Designing an antibody Fv against ketohydroxyglutarate aldolase

A binder at this site must cover a surface where greasy side chains lie close to acidic ones and exposed backbone. Burying nonpolar groups is generally favorable, but a polar group stripped of its water needs a new partner. The target is a bacterial ketohydroxyglutarate aldolase, possibly just one domain of it. All structures and outcomes here come from computation, and none has been measured.

Target sequence: MACVRKWIVTTAPDRPLSEIIGDLTAAGFMIDTILEELGIVTGEAGDDTAQRLREIPGVTDVSADYSVDIGPPDSPETW

Starting Fv: VH: QVQLQESGAEVMKPGASVKISCKATGYLFSNNQIEWMKQRPGGGLEYIGEIHAHVDFAYYNEKFKGKATFTADTSSNTAYMQLSSLTSEDSAVYYCARLGPRFDYWGQGTTLTVSS VL: DIELTQSPATLSVTPGDSVSLSCRASQSKEEQFHWYQQKSHEPPRLLIKYVDELESGIPSRFSGSGSGTDFTLSINSVETEDFGMYFCGQQIGLPLTFGGGTKLEIK

Predicted complex (target, then binder):
Amino acid sequence: MACVRKWIVTTAPDRPLSEIIGDLTAAGFMIDTILEELGIVTGEAGDDTAQRLREIPGVTDVSADYSVDIGPPDSPETW
Amino acid sequence: QVQLQESGAEVMKPGASVKISCKATGYLFSNNQIEWMKQRPGGGLEYIGEIHAHVDFAYYNEKFKGKATFTADTSSNTAYMQLSSLTSEDSAVYYCARLGPRFDYWGQGTTLTVSS
Amino acid sequence: DIELTQSPATLSVTPGDSVSLSCRASQSKEEQFHWYQQKSHEPPRLLIKYVDELESGIPSRFSGSGSGTDFTLSINSVETEDFGMYFCGQQIGLPLTFGGGTKLEIK
Repeated sequence: MACVRKWIVTTAPDRPLSEIIGDLTAAGFMIDTILEELGIVTGEAGDDTAQRLREIPGVTDVSADYSVDIGPPDSPETW
Repeated sequence: QVQLQESGAEVMKPGASVKISCKATGYLFSNNQIEWMKQRPGGGLEYIGEIHAHVDFAYYNEKFKGKATFTADTSSNTAYMQLSSLTSEDSAVYYCARLGPRFDYWGQGTTLTVSS
Repeated sequence: DIELTQSPATLSVTPGDSVSLSCRASQSKEEQFHWYQQKSHEPPRLLIKYVDELESGIPSRFSGSGSGTDFTLSINSVETEDFGMYFCGQQIGLPLTFGGGTKLEIK
């Protein structure tokens, strides 16, 4: 059984975000939103994949994403 | 609703180039990721590659490097794929798509016929 | 590249039959495995994501299962609207790859 959950990936400015995006995608991270100005990438992956994302150069943190349950209803997360 | 609208069918001569467009409507994505697929008659899907316009990233399947080139115009919310040096092997239906955990959007397909 | 091998190539059935379609992956990589349906003159449509999660709006007669390198799409009591092509696909890594397809046709 797949155990897929939402993650927030935080990146450092020492690598171009485009290269990190390529590495995240190649590792199996299914990207939802890129917040380019903050260096943050959100998406979905299983726990094993999320652990591997932490090993990617330029990734400083990979944390579970609880943002969809905060505050009042909002517009679709995709934009 | 999000919709992907591709440009119309094309008939081209060998050696020419063609540019297929994929316009997204509905609402804007903060991530303009678009995948491109090729499907020959009666065949399966081949992934050509993808473009992430907001971060200037494109990935090309090795099979299509030198054949396909992706661009995007974020002001018109439109992605483009150019196919160069056309041969009969390029005759296929081409799809743009936005795939992902919460995404299953496909263009209607663009039929390309390369005829000598 | 992860190769996906589908079998059978063609499956001829009568409406009401129950069927299973097979997809074998060249590598054992878990949850990023999906099934698509494609009807004539239409783009593909997602049926099952993450091996066994039914996509919203897809009838419950469709189900997915599998582990390791072997995955199955099952259709319980095929209806006439189910005839068409079925593809497995993987998003485990780049490039994305798809199986060659199984044609489900009326006997």

Heavy-chain residues carry the prefix H:, light-chain residues carry L:, and target residues have no prefix. Numbering runs sequentially along each chain, without following an antibody scheme. Each design is built from, and compared with, the best one so far, called the template.

Design 1. H:F29Y adds a hydroxyl to a CDR-H1 phenylalanine that has no stable contact with the target. The predicted verdict is essentially unchanged binding, and the template stays. The Fv is modelled in a different pose, but the tyrosine finds no steady partner there either.

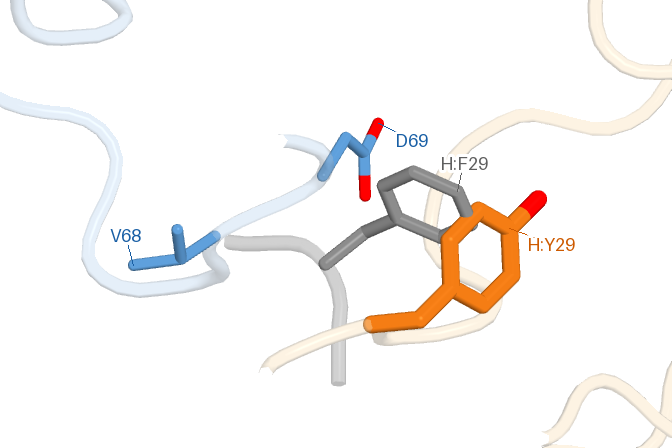
H:F29Y near target V68 and D69, with the old binder laid onto the new pose; in the close-ups, old side chains are gray, new ones orange and target residues blue. In every panel, a dashed line is a polar contact in that particular model; the text goes by what most predictions agree on, which may be fewer bonds.

Design 2. H:S30R puts a long, positive side chain in place of a CDR-H1 serine that only grazes T33 and I34. After this substitution, the binder is expected to show about the same affinity as the template, which is kept. The arginine brushes T33 and W79 and forms no salt bridge. A charge probably earns little without a partner.

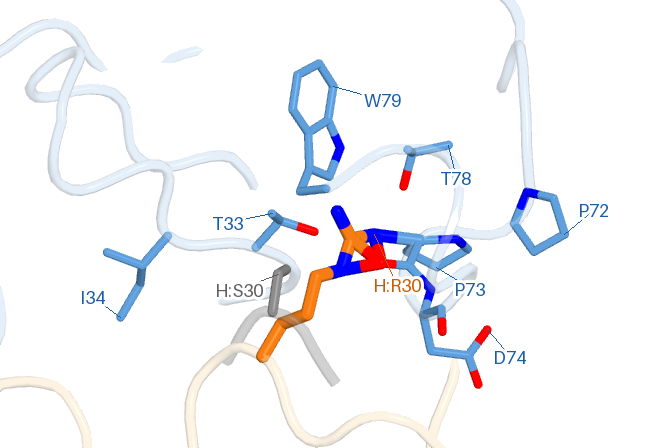
H:S30R with target residues including T33, I34 and W79.

Design 3. H:P101N replaces the CDR-H3 proline that rests against the strand residues M30 and E44. This renders the binder less potent in the prediction, and it is dropped. The variant cannot be placed reliably, so its contacts are unknown. Proline offers a compact nonpolar ring and restrains the loop, and asparagine plausibly gives up both advantages.

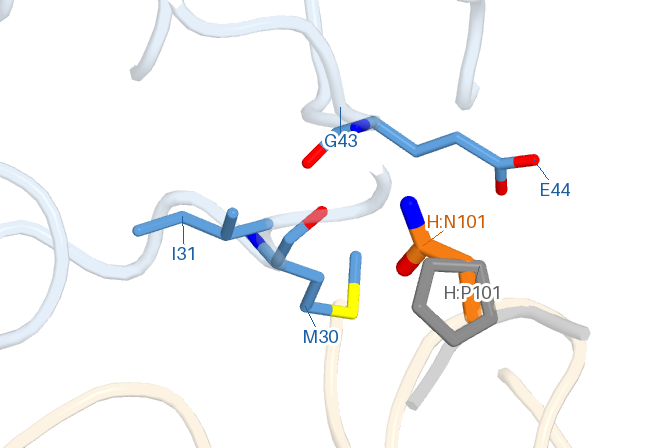
H:P101N laid onto the template's pose, with target M30, I31, G43 and E44.

Design 4. H:R102D reverses the charge of the CDR-H3 arginine that forms a salt bridge with D32. The computed takeaway is that binding deteriorates, so the arginine stays. No dependable pose emerges. Aspartate cannot pair with D32, and it may also be repelled by this acidic part of the target.

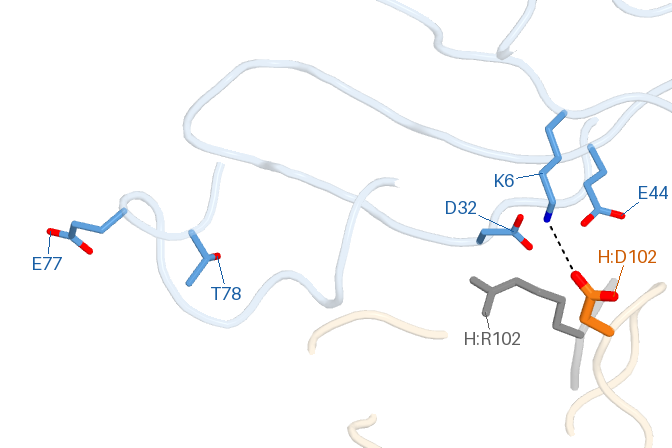
H:R102D with target residues including D32, E44 and E77.

Design 5. H:Y27N trades a CDR-H1 ring that lightly touches P76 and W79 for a small amide. The variant is predicted to bind about as well as the template and does not replace it. The asparagine still skims W79, and H:P101 picks up contact with I31. In this template, the ring seems to contribute little.

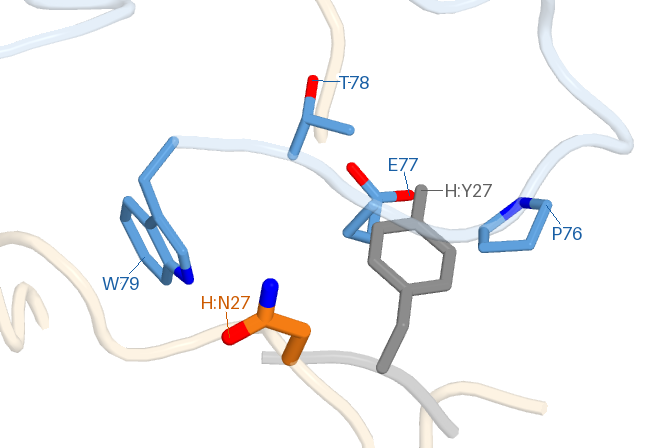
H:Y27N with the target stretch from P76 to W79.

Design 6. Four substitutions come together: H:H54N, H:F57Y, H:L99R and L:Q91N. In CDR-H2, H:H54 grazes E36, and H:F57 lies against the helix residues S18, I21 and G22. H:L99 in CDR-H3 has no steady contact, while L:Q91 in CDR-L3 brushes G28 and M30. The predicted verdict is improved binding, and this becomes the template. Each new residue keeps much the same contacts as the old, with H:R99 still making none. Elsewhere, H:P101 gains packing against D32 and L:Q32 loses it against M30. These small shifts do not clearly explain the gain, and no one substitution can be credited.

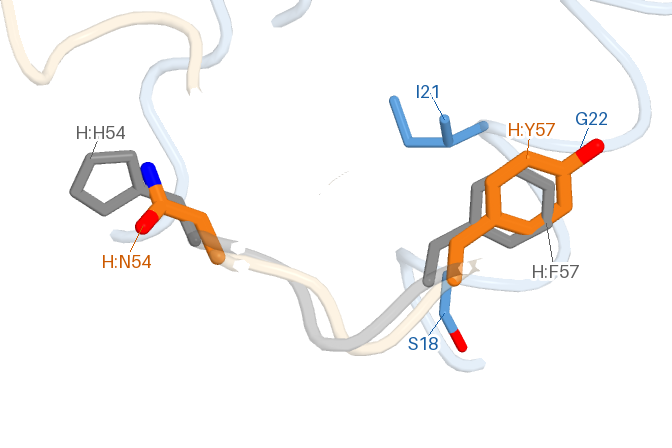
H:F57Y and H:H54N with target S18, I21 and G22.

Design 7. H:V55H brings a larger, polar ring to the CDR-H2 position where valine nestles against L17, S18 and I21. After this change, the binder is expected to show a large loss in affinity, and it is set aside. Its placement is too uncertain to read contacts from. The likely trouble is that this mostly greasy patch fits a small aliphatic group, while histidine needs more room and partners for its nitrogens.

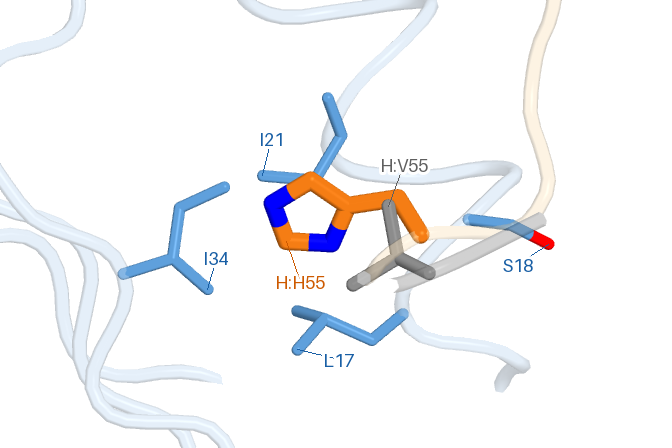
H:V55H laid onto the template's pose, with target L17, S18, I21 and I34.

Design 8. This design combines H:D56E, L:Y50L, L:D52G and L:I92T. L:Y50, in CDR-L2, lies against V4, M30 and E44 and hydrogen bonds to E44. The others make only glancing contact: H:D56 with S18, L:D52 with M1, and L:I92 with A26 through G28. The set renders the binder less potent in the model and is not carried forward. L:L50 retains only V4, L:G52 loses M1, and H:E56 and L:T92 remain marginal. Losing the tyrosine's reach and hydroxyl is the most plausible cause, although it is not tested alone.

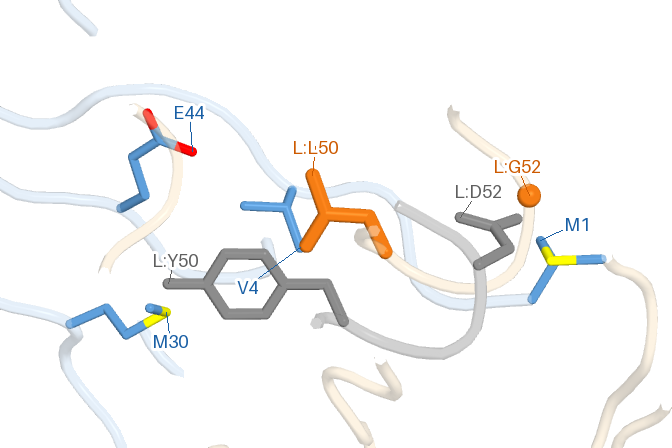
L:Y50L and L:D52G with target M1, V4, M30 and E44.

Design 9. The substitutions are H:S30N, H:A58I, H:G100N and L:E31Y. In the template, H:S30 and H:A58 have no steady contact, H:G100 skims M30 and I31, and L:E31 skims A2. The takeaway from the prediction is that binding deteriorates, so the template stands. Yet new contacts do form: H:N30 touches and hydrogen bonds to T33, H:N100 hydrogen bonds to D32, and H:N31 meets I34. H:I58 and L:Y31 engage nothing consistently, while H:P101 loses its packing with D32 and L:Y50 its packing with M30. Added hydrogen bonds may not repay disturbed packing, though the responsible substitution cannot be singled out.

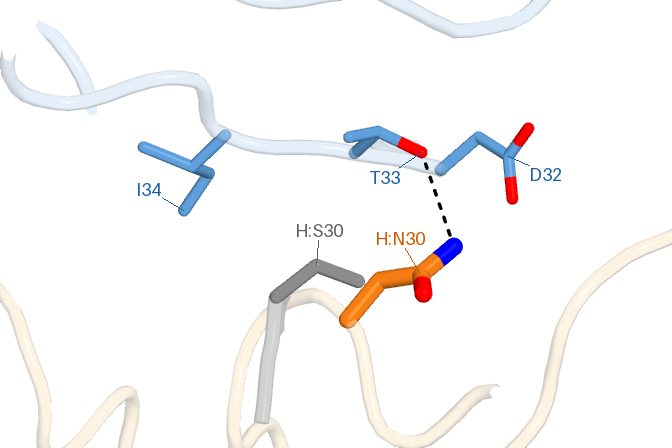
H:S30N with target D32, T33 and I34.

Design 10. H:P101R is joined by L:E31D, L:D52E and L:L94S. The proline sits against M30, I31, D32 and E44, and L:L94 in CDR-L3 against the helix residues T25 and A26. L:E31 and L:D52 merely brush A2 and M1, respectively. This variant is predicted to be a weaker binder than the template and is discarded. It yields no trustworthy pose. Removing the proline is a reasonable suspect given design 3, but the serine also gives up a nonpolar contact, and the effects cannot be separated.

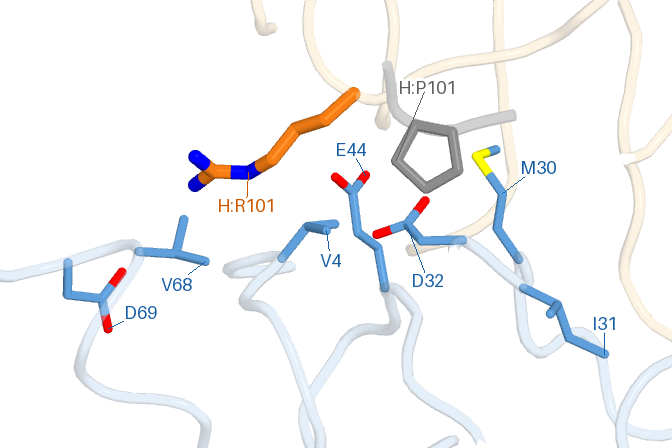
H:P101R with target residues including M30, I31, D32 and E44.

Design 11. H:Y57A cuts the ring that covers S18, I21 and G22 down to a methyl group. The predicted verdict is sharply reduced binding, and the tyrosine is retained. The model no longer settles on a reliable complex. Because G22 has no side chain, the helix probably offers a flat spot that phenylalanine or tyrosine can cover and alanine cannot reach.

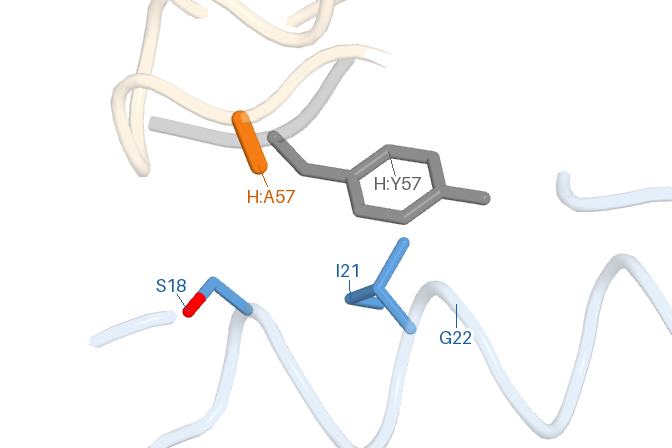
H:Y57A laid onto the template's pose, with target S18, I21 and G22.

Design 12. Here H:G100E, L:Y50H, L:I92T and L:L94I are combined. H:G100 grazes M30 and I31, and L:I92 grazes A26 through G28. L:Y50 covers V4, M30 and E44 with its hydrogen bond to E44, and L:L94 leans on T25 and A26. After these changes, the binder is expected to show a large loss in affinity, so none is kept. With no dependable pose, the cause is open. Glutamate adds negative charge near an acidic surface, and histidine may fall short of the tyrosine's partners.

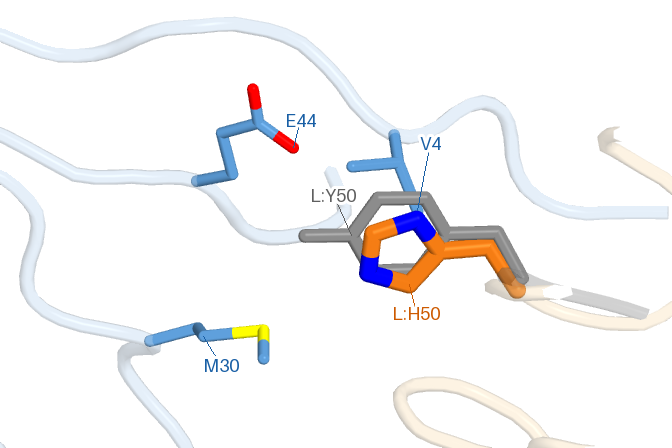
L:Y50H laid onto the template's pose, with target V4, M30 and E44.

Design 13. H:R102G removes the side chain that lies against D32 and forms a salt bridge with it. This renders the binder less potent by prediction, and the template is unchanged. The pose is again uncertain. Since both glycine and aspartate do worse here, repulsion is unlikely to be the whole story, and the arginine's own interaction probably matters.

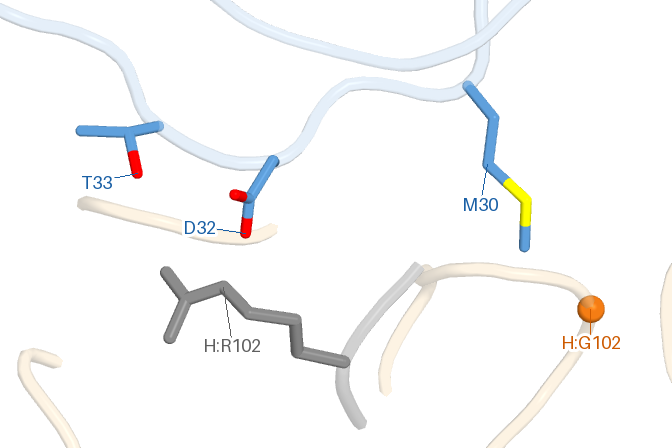
H:R102G laid onto the template's pose, with target M30, D32 and T33.

Design 14. H:F29Y returns, now on the template from design 6, where the phenylalanine still has no stable target contact. The computed takeaway is that binding improves, and the variant becomes the template. The tyrosine makes no steady contact itself, but H:N31 and H:V55 gain packing against I34, and L:N91 against M30. The effect is presumably indirect, perhaps through the seating of CDR-H1. Comparison with design 1 shows that a substitution's predicted value can depend on its background.

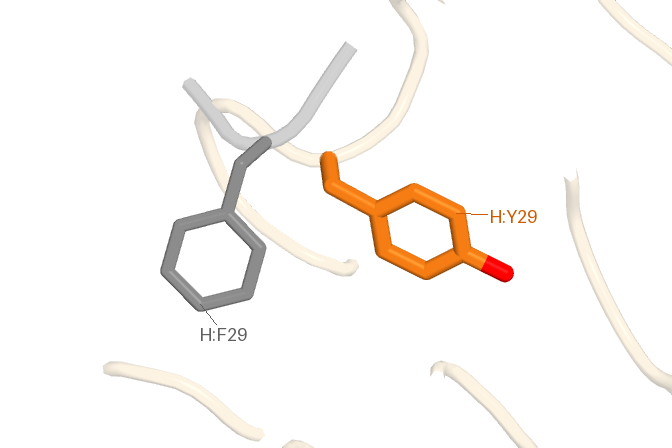
H:F29Y, with no target residue close enough to be drawn.

Design 15. H:N31F puts a bulky ring in place of the CDR-H1 asparagine that touches I34 and hydrogen bonds to the backbone of D32. The variant is predicted to be a far weaker binder than the template and is rejected. The pose shifts, the phenylalanine finds no lasting contact, and L:N91 loses its packing against M30. A ring cannot supply the amide's hydrogen bond and may be too large for the space beside this strand.

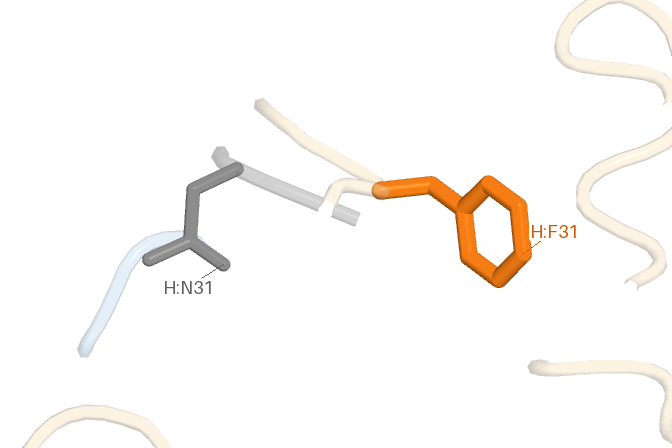
H:N31F, with the old binder laid onto the new pose and no target residue close enough to be drawn.

Design 16. L:I92Q gives a flexible amide to the CDR-L3 position where isoleucine only skims A26, A27 and G28. The predicted verdict is improved binding, and the substitution is carried forward. The glutamine hydrogen bonds to the helix residue T49. Elsewhere, H:Y57 gains packing with S18 and H:N31 loses it with I34. The likely benefit is that an underused nonpolar group gives way to one with the length and polarity to reach a partner.

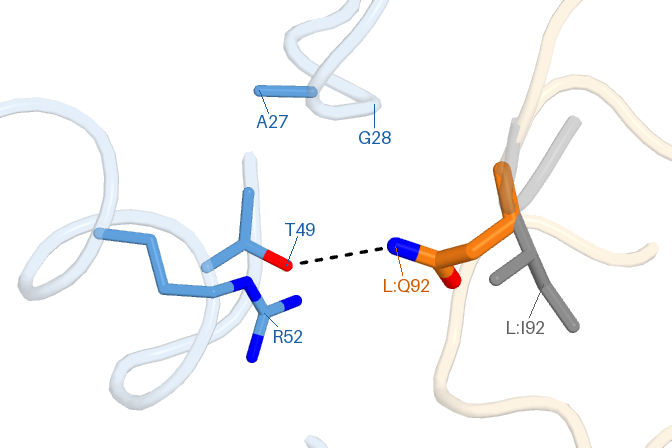
L:I92Q with target A27, G28, T49 and R52.

The best design overall is design 16, which carries H:F29Y, H:H54N, H:F57Y, H:L99R, L:Q91N and L:I92Q. It is predicted to bind far better than the starting Fv, and its interface is modelled with confidence.

Final Fv: VH: QVQLQESGAEVMKPGASVKISCKATGYLYSNNQIEWMKQRPGGGLEYIGEIHANVDYAYYNEKFKGKATFTADTSSNTAYMQLSSLTSEDSAVYYCARRGPRFDYWGQGTTLTVSS VL: DIELTQSPATLSVTPGDSVSLSCRASQSKEEQFHWYQQKSHEPPRLLIKYVDELESGIPSRFSGSGSGTDFTLSINSVETEDFGMYFCGQNQGLPLTFGGGTKLEIK

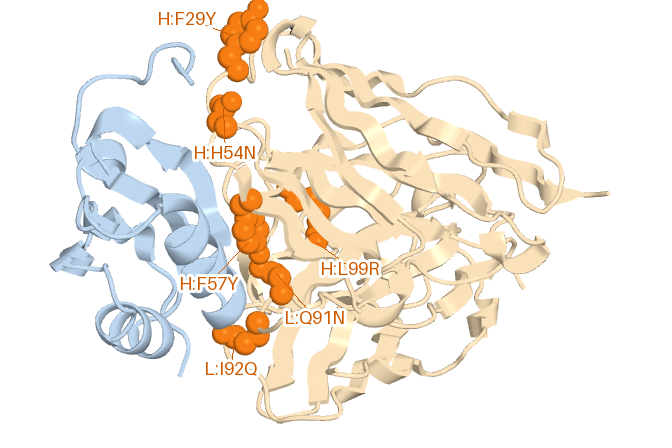
The whole final complex, with the target pale blue, the binder pale orange and side chains that differ from the start as orange spheres.

The predictions favor a binder that holds both the helix and the neighboring strands of this target. On the helix side, they favor a small aliphatic residue at H:55 against L17 and I34, and an aromatic ring at H:57 over S18, I21 and G22. On the strands, they favor proline at H:101 against M30, I31, D32 and E44, and arginine at H:102, which in the final model pairs with both D32 and E77. A small amide is preferred to a ring at H:31.

In the light chain, the predictions favor glutamine at L:92 reaching T49. Tyrosine at L:50, spanning V4, M30 and E44, and leucine at L:94, against T25 and A26, also look worth keeping, although they are only ever changed alongside other residues. Tyrosine at H:29 appears to help indirectly, and only in a suitable background.

The predictions argue against a bulky polar group at H:55, trimming the ring at H:57, replacing the proline at H:101, and removing or reversing the charge facing D32. New polar contacts look most promising where the old side chain does little and the surrounding packing stays largely intact.